# Side-chain recognition between a nanobody and a bacterial cupin

The target is a bacterial cupin domain-containing protein, possibly a single domain of it: MKAAGVSLVTQTLTLESVPFPIPGATPDGVMATLVNVDGDRGIVTTIIHIAPGARIPAHYHDDGAEAHYVIEGDFINGGQTLGPGAFVTHPKGVVHGPHESKTGCKILTLQTAYVDPANPDFHIAE

The starting binder is a nanobody (VHH): QVQLVESGGGLVQAGGSLRLSCAASGFTPGFLLMRWYRQAPGKEREWVAAIWNSISNKYYADSVKGRFTISRDNAKNTVYLQMNSLKPEDTAVYYCNVLDFRNWWSADSYWGQGTQVTVSA

Predicted structure:
Amino acid sequence: MKAAGVSLVTQTLTLESVPFPIPGATPDGVMATLVNVDGDRGIVTTIIHIAPGARIPAHYHDDGAEAHYVIEGDFINGGQTLGPGAFVTHPKGVVHGPHESKTGCKILTLQTAYVDPANPDFHIAE
Amino acid sequence: QVQLVESGGGLVQAGGSLRLSCAASGFTPGFLLMRWYRQAPGKEREWVAAIWNSISNKYYADSVKGRFTISRDNAKNTVYLQMNSLKPEDTAVYYCNVLDFRNWWSADSYWGQGTQVTVSA
């Protein structure tokens, strides 16, 4: 799908957040806000909310890559606590996580998406 | 239960217009990529247009740009395809499709039954 050839300007604080179930993650522990889809490059921009005490299992992607920027709260990545302004990126094939938060967090995430729905690219490694 | 029901097809003369509707039900809150496809006799099904349920981006196949407009009414869980300046080559069965993204690594695909559009010369 080809995006319109114009710049996007949006206020993310007004965008709707919805449940975002991740395999093996704490039930109801993750919410997401869709910000943008670059259909030509297959890049999705999302704001992820991890609830206090929620956990996403350690995992890797065969083809996908992702980057995170901590907007607010504590983002615990593989046992390392990261605060606002922290940036993390994960190359394809590299095990990362578990992802946790004690107080809850918001993270801006850019990732490759638009994967084949018949072949999900999320592999639990724990 | 997920259901997609298309309506609005029919017979129209070239240069005319039709508006297709797809009523969606049974989806939980999530990210839905709502799409129109069409299949003419003897041809493969082809993508026509798409819209997200949560952001305003719209996407069109080159063959319909400027003539077709996709839109949605989230209160009614309905997606529309406004088809203007219709040509005989637009004759096809039009299908509503939804990709339901629970997350960015998996999606479920749902299809409607289709509605016939016939454009006479």

Residues are numbered sequentially along each chain, not by an antibody scheme. All structures and binding effects described here are computed, not measured.

The site combines strand residues of the target, including Ala32 to Val37, Val44, Thr46 and Gln111, with several loop regions. These include the N-terminus, the stretch from Val18 to Pro23, His61 and the segment from Tyr114 to Phe122. Much of this surface is nonpolar. The binder approaches it with all three complementarity-determining regions (CDRs) and part of its framework.

## 1. p.Gly30Asp, p.Tyr59Met and p.Trp105Gly

With p.Gly30Asp in CDR1, p.Tyr59Met in CDR2 and p.Trp105Gly in CDR3, the design ranks far lower than the start. Originally, Gly30 grazes target Val18 and Tyr59 lies against target Met1, Lys2 and Ala3. Trp105 meets target Ile22, His61, Asp121 and Phe122, and hydrogen-bonds to His61.

The variant cannot be placed reliably on the target. Removing two aromatic rings is a plausible cause, but the three effects cannot be separated. The starting design remains the running best.

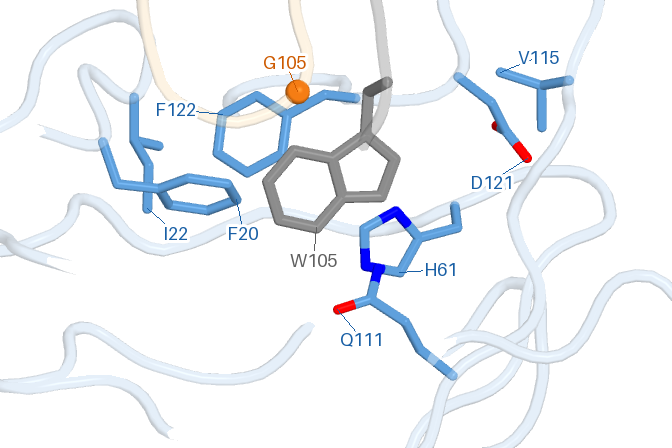
The p.Trp105Gly substitution, overlaid on the earlier pose, with the old residue gray, the new one orange and target residues including Ile22, His61 and Phe122 blue. The close-ups each come from a single predicted structure, whose polar contacts are dashed; the text counts only contacts that most of the models share.

## 2. p.Trp105Leu

On its own, p.Trp105Leu is predicted to weaken binding greatly. Leucine is hydrophobic but has neither the broad face of the indole nor an NH to offer target His61. No dependable binding geometry emerges, which suggests that nonpolar character alone is insufficient here.

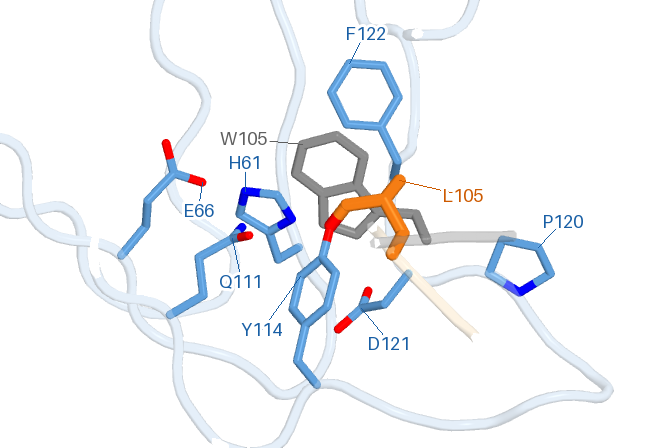
The p.Trp105Leu substitution near target His61, Asp121 and Phe122.

## 3. p.Asn103Val

Predicted binding is reduced by p.Asn103Val in CDR3. Asn103 rests on target Phe20 and hydrogen-bonds to the backbone of Pro21. A valine side chain cannot make that bond, which may explain the loss, although the variant's own contacts are uncertain.

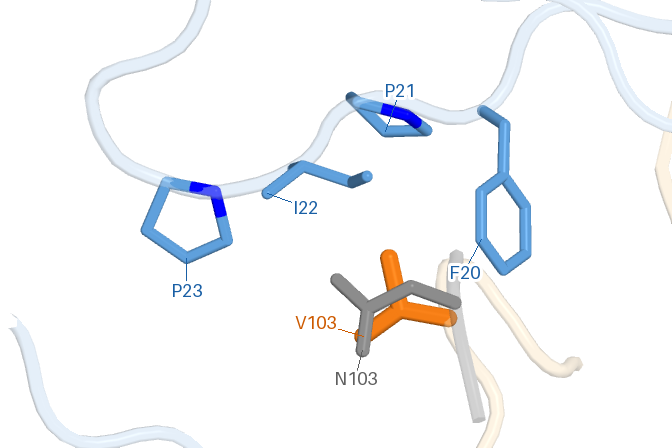
The p.Asn103Val substitution beside target Phe20 to Pro23.

## 4. p.Ser54Arg

The modelled interaction gets much weaker with p.Ser54Arg in CDR2. Ser54 only brushes target Leu34, so lost contact hardly explains the result, and the variant has no reliable placement. A long, charged side chain may be difficult to accommodate beside this nonpolar patch.

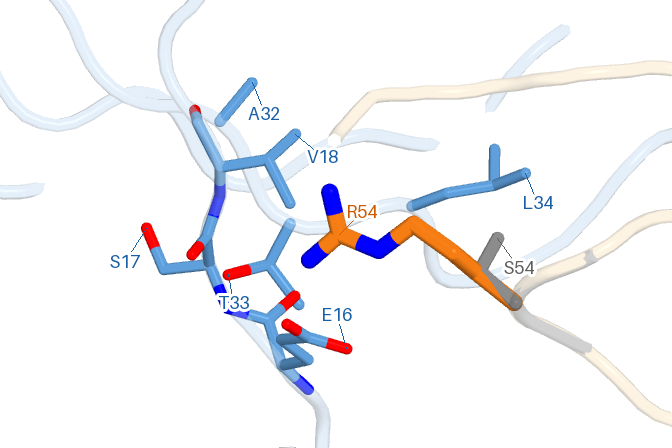
The p.Ser54Arg substitution, overlaid on the earlier pose, with target Glu16, Val18 and Leu34.

## 5. p.Ala107Gly

The design carrying p.Ala107Gly in CDR3 ranks lower than the running best. Ala107 sits against target Pro117, while the glycine's position is unresolved. Glycine removes a methyl group and frees the backbone, and either change could be costly.

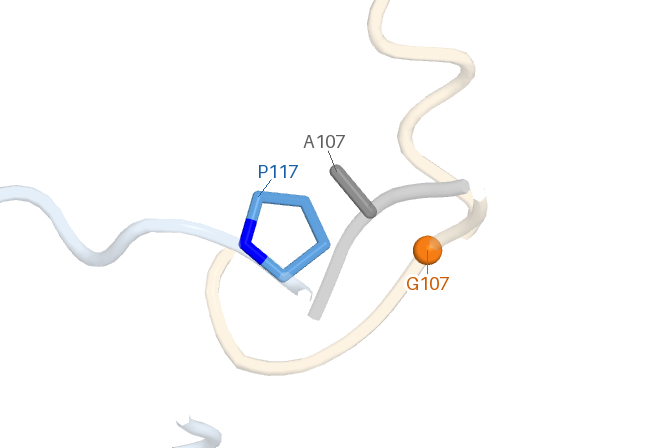
The p.Ala107Gly substitution beside target Pro117.

## 6. p.Trp52Phe, p.Asn57Gly and p.Trp104Asp

Combining p.Trp52Phe and p.Asn57Gly in CDR2 with p.Trp104Asp in CDR3 sharply reduces predicted binding. In the running best, Trp52 covers target Leu34 and Val37, and Asn57 lightly touches Asn36 and Val37. Trp104 contacts target Phe20, Leu34, Val44 and Gln111 and hydrogen-bonds to Thr46.

The variant gives no trustworthy complex. Burying aspartate in a largely nonpolar site would carry a high desolvation cost, but the other two substitutions may contribute.

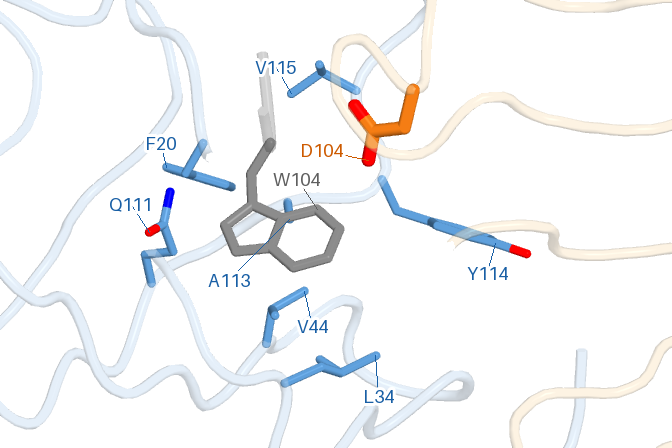
The p.Trp104Asp substitution, overlaid on the earlier pose, among target Phe20, Leu34, Val44 and Gln111.

## 7. p.Leu33Tyr

In CDR1, p.Leu33Tyr is predicted to weaken binding. Leu33 lies against target Met1, a pairing of two flexible, nonpolar side chains. The tyrosine cannot be located with confidence, but its larger, rigid ring may fit this space less well.

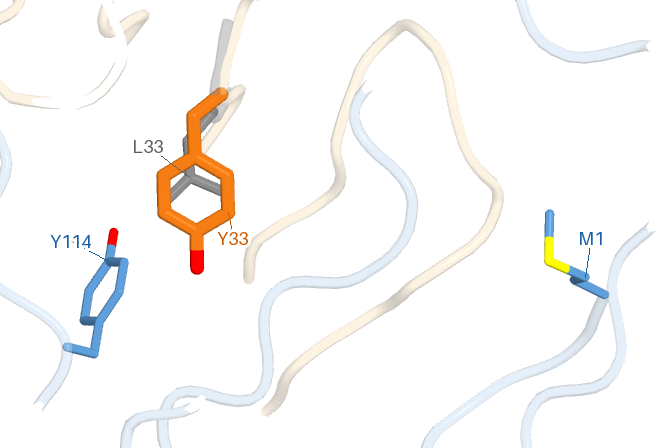
The p.Leu33Tyr substitution with target Met1 and Tyr114.

## 8. p.Leu33Thr

At the same position, p.Leu33Thr ranks far lower than the running best. The geometry is again uncertain, though threonine is shorter and more polar than leucine and may fail to cover target Met1. Taken with design 7, this suggests that both size and hydrophobicity matter.

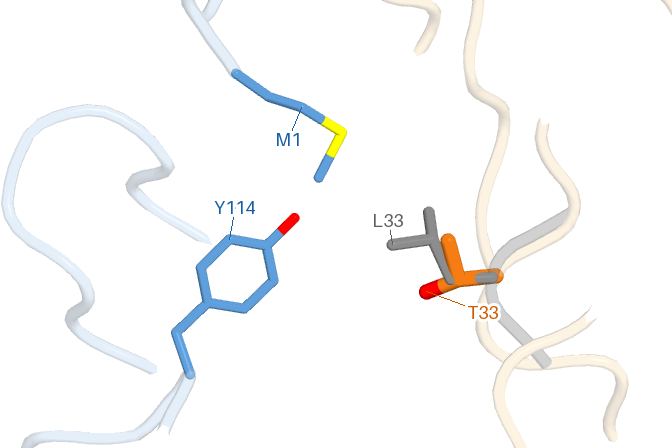
The p.Leu33Thr substitution, overlaid on the earlier pose, with target Met1 and Tyr114.

## 9. p.Phe31Asp, p.Leu33Phe and p.Tyr59Glu

Together, p.Phe31Asp, p.Leu33Phe and p.Tyr59Glu make the modelled interaction far weaker. Phe31 in CDR1 occupies a patch formed by target Val18, Phe20, Ala32, Thr33 and Leu34, while binder Leu33 and Tyr59 meet the target's N-terminus.

Aspartate seems poorly suited to that patch. With three changes and no credible placement, however, the loss cannot be assigned to any one. The starting design is still the running best.

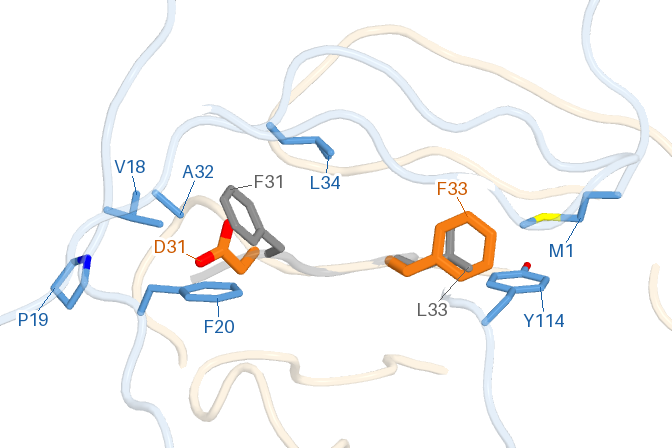
The p.Phe31Asp and p.Leu33Phe substitutions, overlaid on the earlier pose, with target Met1, Val18, Phe20 and Leu34.

## 10. p.Lys58Ile

Predicted binding is improved by p.Lys58Ile in CDR2, and this design becomes the running best. Lys58 has no persistent contact with the target, whereas Ile58 grazes target Ala3 and Ala4.

So light a contact is an incomplete explanation. In the new model, the binder's neighbouring Asn57 and Tyr59 both hydrogen-bond to the backbone of target Val37, and Asn57 also bonds to Asn36. The β-branched isoleucine may help by steadying this stretch of the binder.

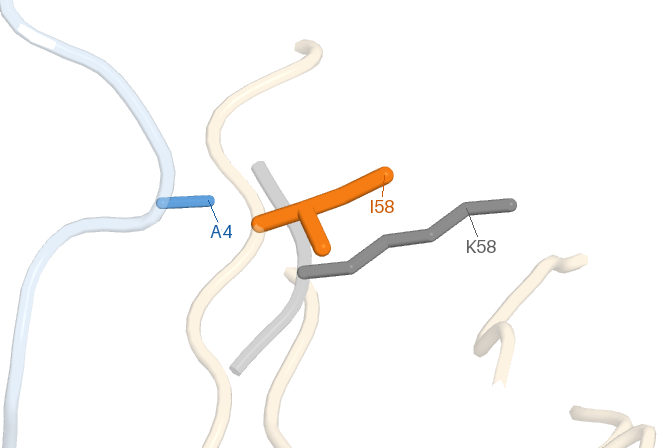
The p.Lys58Ile substitution beside target Ala4.

## 11. p.Gly30Met

Added to the Ile58 design, p.Gly30Met ranks lower and is not kept. Gly30 makes only glancing contact with target Val18, while Met30 settles against Pro21. The added contact does not explain the decline, which might reflect the loss of glycine's backbone freedom in this setting.

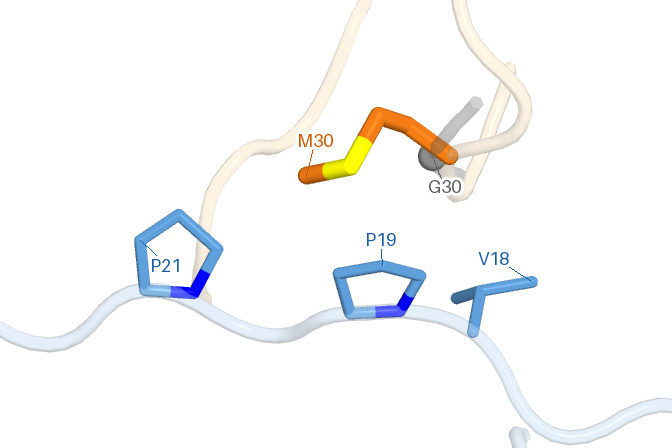
The p.Gly30Met substitution with target Val18, Pro19 and Pro21.

## 12. p.Asn57Thr, p.Tyr59Glu and p.Asn103Leu

The set p.Asn57Thr, p.Tyr59Glu and p.Asn103Leu is predicted to weaken binding, so the running best stands. Thr57 merely brushes target Asn36, losing both of asparagine's hydrogen bonds. Glu59 stays against the target's first three residues but exchanges the bond to the Val37 backbone for bonds to the backbones of Lys2 and Ala3. Leu103 spreads over target Phe20 to Pro23 and gives up the bond to Pro21.

Elsewhere, binder Phe101 gains contact with target Val115, Trp104 touches target Thr46 without hydrogen-bonding, and Trp105 leaves target Ile22. The added packing apparently fails to repay the lost hydrogen bonds, though no single substitution is isolated.

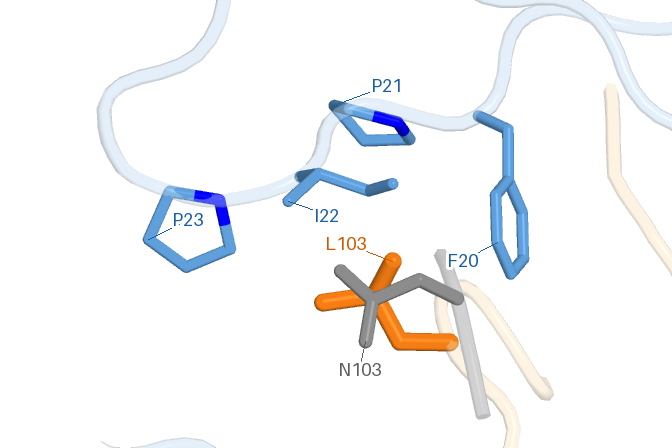
The p.Asn103Leu substitution alongside target Phe20, Pro21, Ile22 and Pro23.

## 13. p.Gly30Met, p.Asp100Gln and p.Arg102Val

With p.Gly30Met in CDR1 and p.Asp100Gln and p.Arg102Val in CDR3, the modelled interaction gets stronger, and all three are carried forward. Arg102 skims target Pro19, Phe20 and Pro21, whereas Val102 rests on Pro21. Met30 again replaces a faint contact with target Val18 by packing against Pro21. Neither residue at position 100 holds a steady contact, and binder Trp104 gains target Tyr114.

Because p.Gly30Met alone ranks lower, the gain probably depends on one or both CDR3 substitutions, or on the combination. Valine is a reasonable partner for a nonpolar proline ring, but its share is unknown.

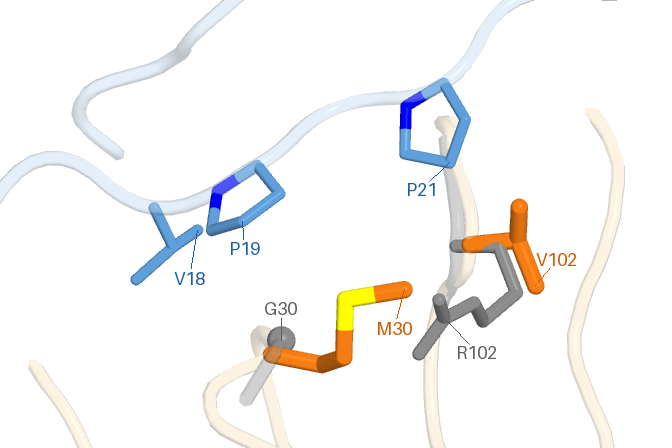
The p.Arg102Val and p.Gly30Met substitutions with target Val18, Pro19 and Pro21.

## 14. p.Leu32Tyr

The design with p.Leu32Tyr in CDR1 ranks higher and becomes the running best. Neither side chain makes lasting contact with the target. Elsewhere, Trp104 regains contact with target Gln111, while Met30 loses target Pro21 and Trp105 loses target Pro120. These shifts do not clearly explain the gain, which may arise indirectly through loop shape.

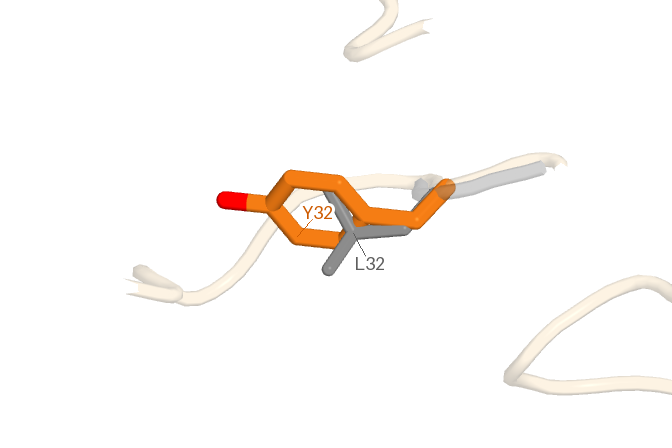
The p.Leu32Tyr substitution, with no target residue near enough to be drawn.

## 15. p.Ala107Ser

Predicted binding is essentially unchanged by p.Ala107Ser, and the running best keeps alanine. By now Ala107 only grazes target Val115 and Pro117, and Ser107 retains a light touch on Pro117. Unlike the glycine of design 5, serine preserves the β-carbon, which may be enough, although the two backgrounds differ.

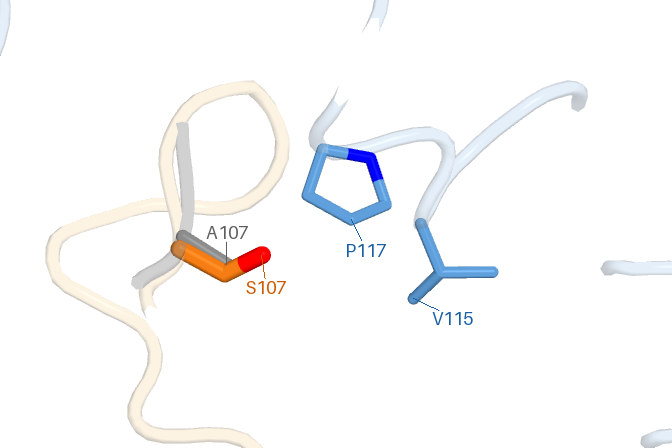
The p.Ala107Ser substitution near target Val115 and Pro117.

## The final design

Design 14 is the best overall. It carries p.Gly30Met, p.Leu32Tyr, p.Lys58Ile, p.Asp100Gln and p.Arg102Val, ranks far higher than the start and has a confidently predicted interface.

Its sequence is: QVQLVESGGGLVQAGGSLRLSCAASGFTPMFYLMRWYRQAPGKEREWVAAIWNSISNIYYADSVKGRFTISRDNAKNTVYLQMNSLKPEDTAVYYCNVLQFVNWWSADSYWGQGTQVTVSA

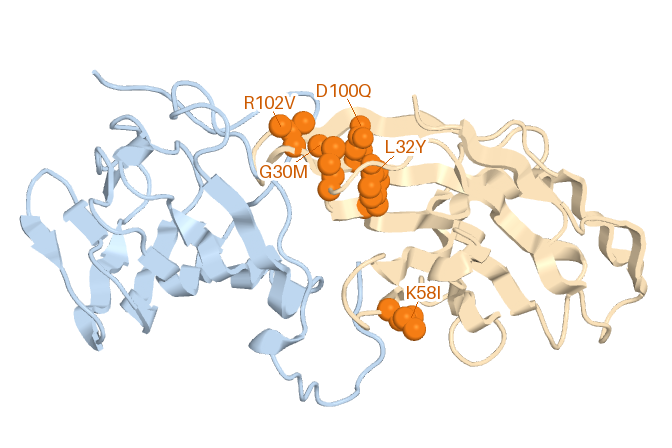
The final complex, with the target pale blue, the binder pale orange and the side chains that differ from the start as orange spheres.

## What this target wants from a binder

The predictions favor an aromatic core. Binder Phe31 and Trp104 share target Phe20 and Leu34, Trp52 covers target Leu34 and Val37, and Trp105 meets target His61 and Phe122. Both CDR3 tryptophans also form hydrogen bonds. Of these four residues, only Trp105 is tested alone, and leucine cannot replace it.

Around the core, the models favor hydrogen-bonding side chains: Asn103 for the backbone of target Pro21 and, less certainly, Asn57 and Tyr59 for that of Val37. At the target's N-terminus, binder Leu33 and Trp47 cover Met1. Ile58 and Tyr60 pair backbone to backbone with target Ala4 and Lys2, and binder Asp62 forms a salt bridge with Lys2, although binder Lys65 puts a like charge nearby. Tyr32 is favored despite lacking direct contact, while Met30, Gln100 and Val102 are supported only as a set.

The predictions argue against arginine at 54, tyrosine or threonine at 33, valine at 103 and glycine at 107. On the evidence of combined substitutions, they also disfavor aspartate in the aromatic core and trading hydrogen bonds for extra nonpolar contact.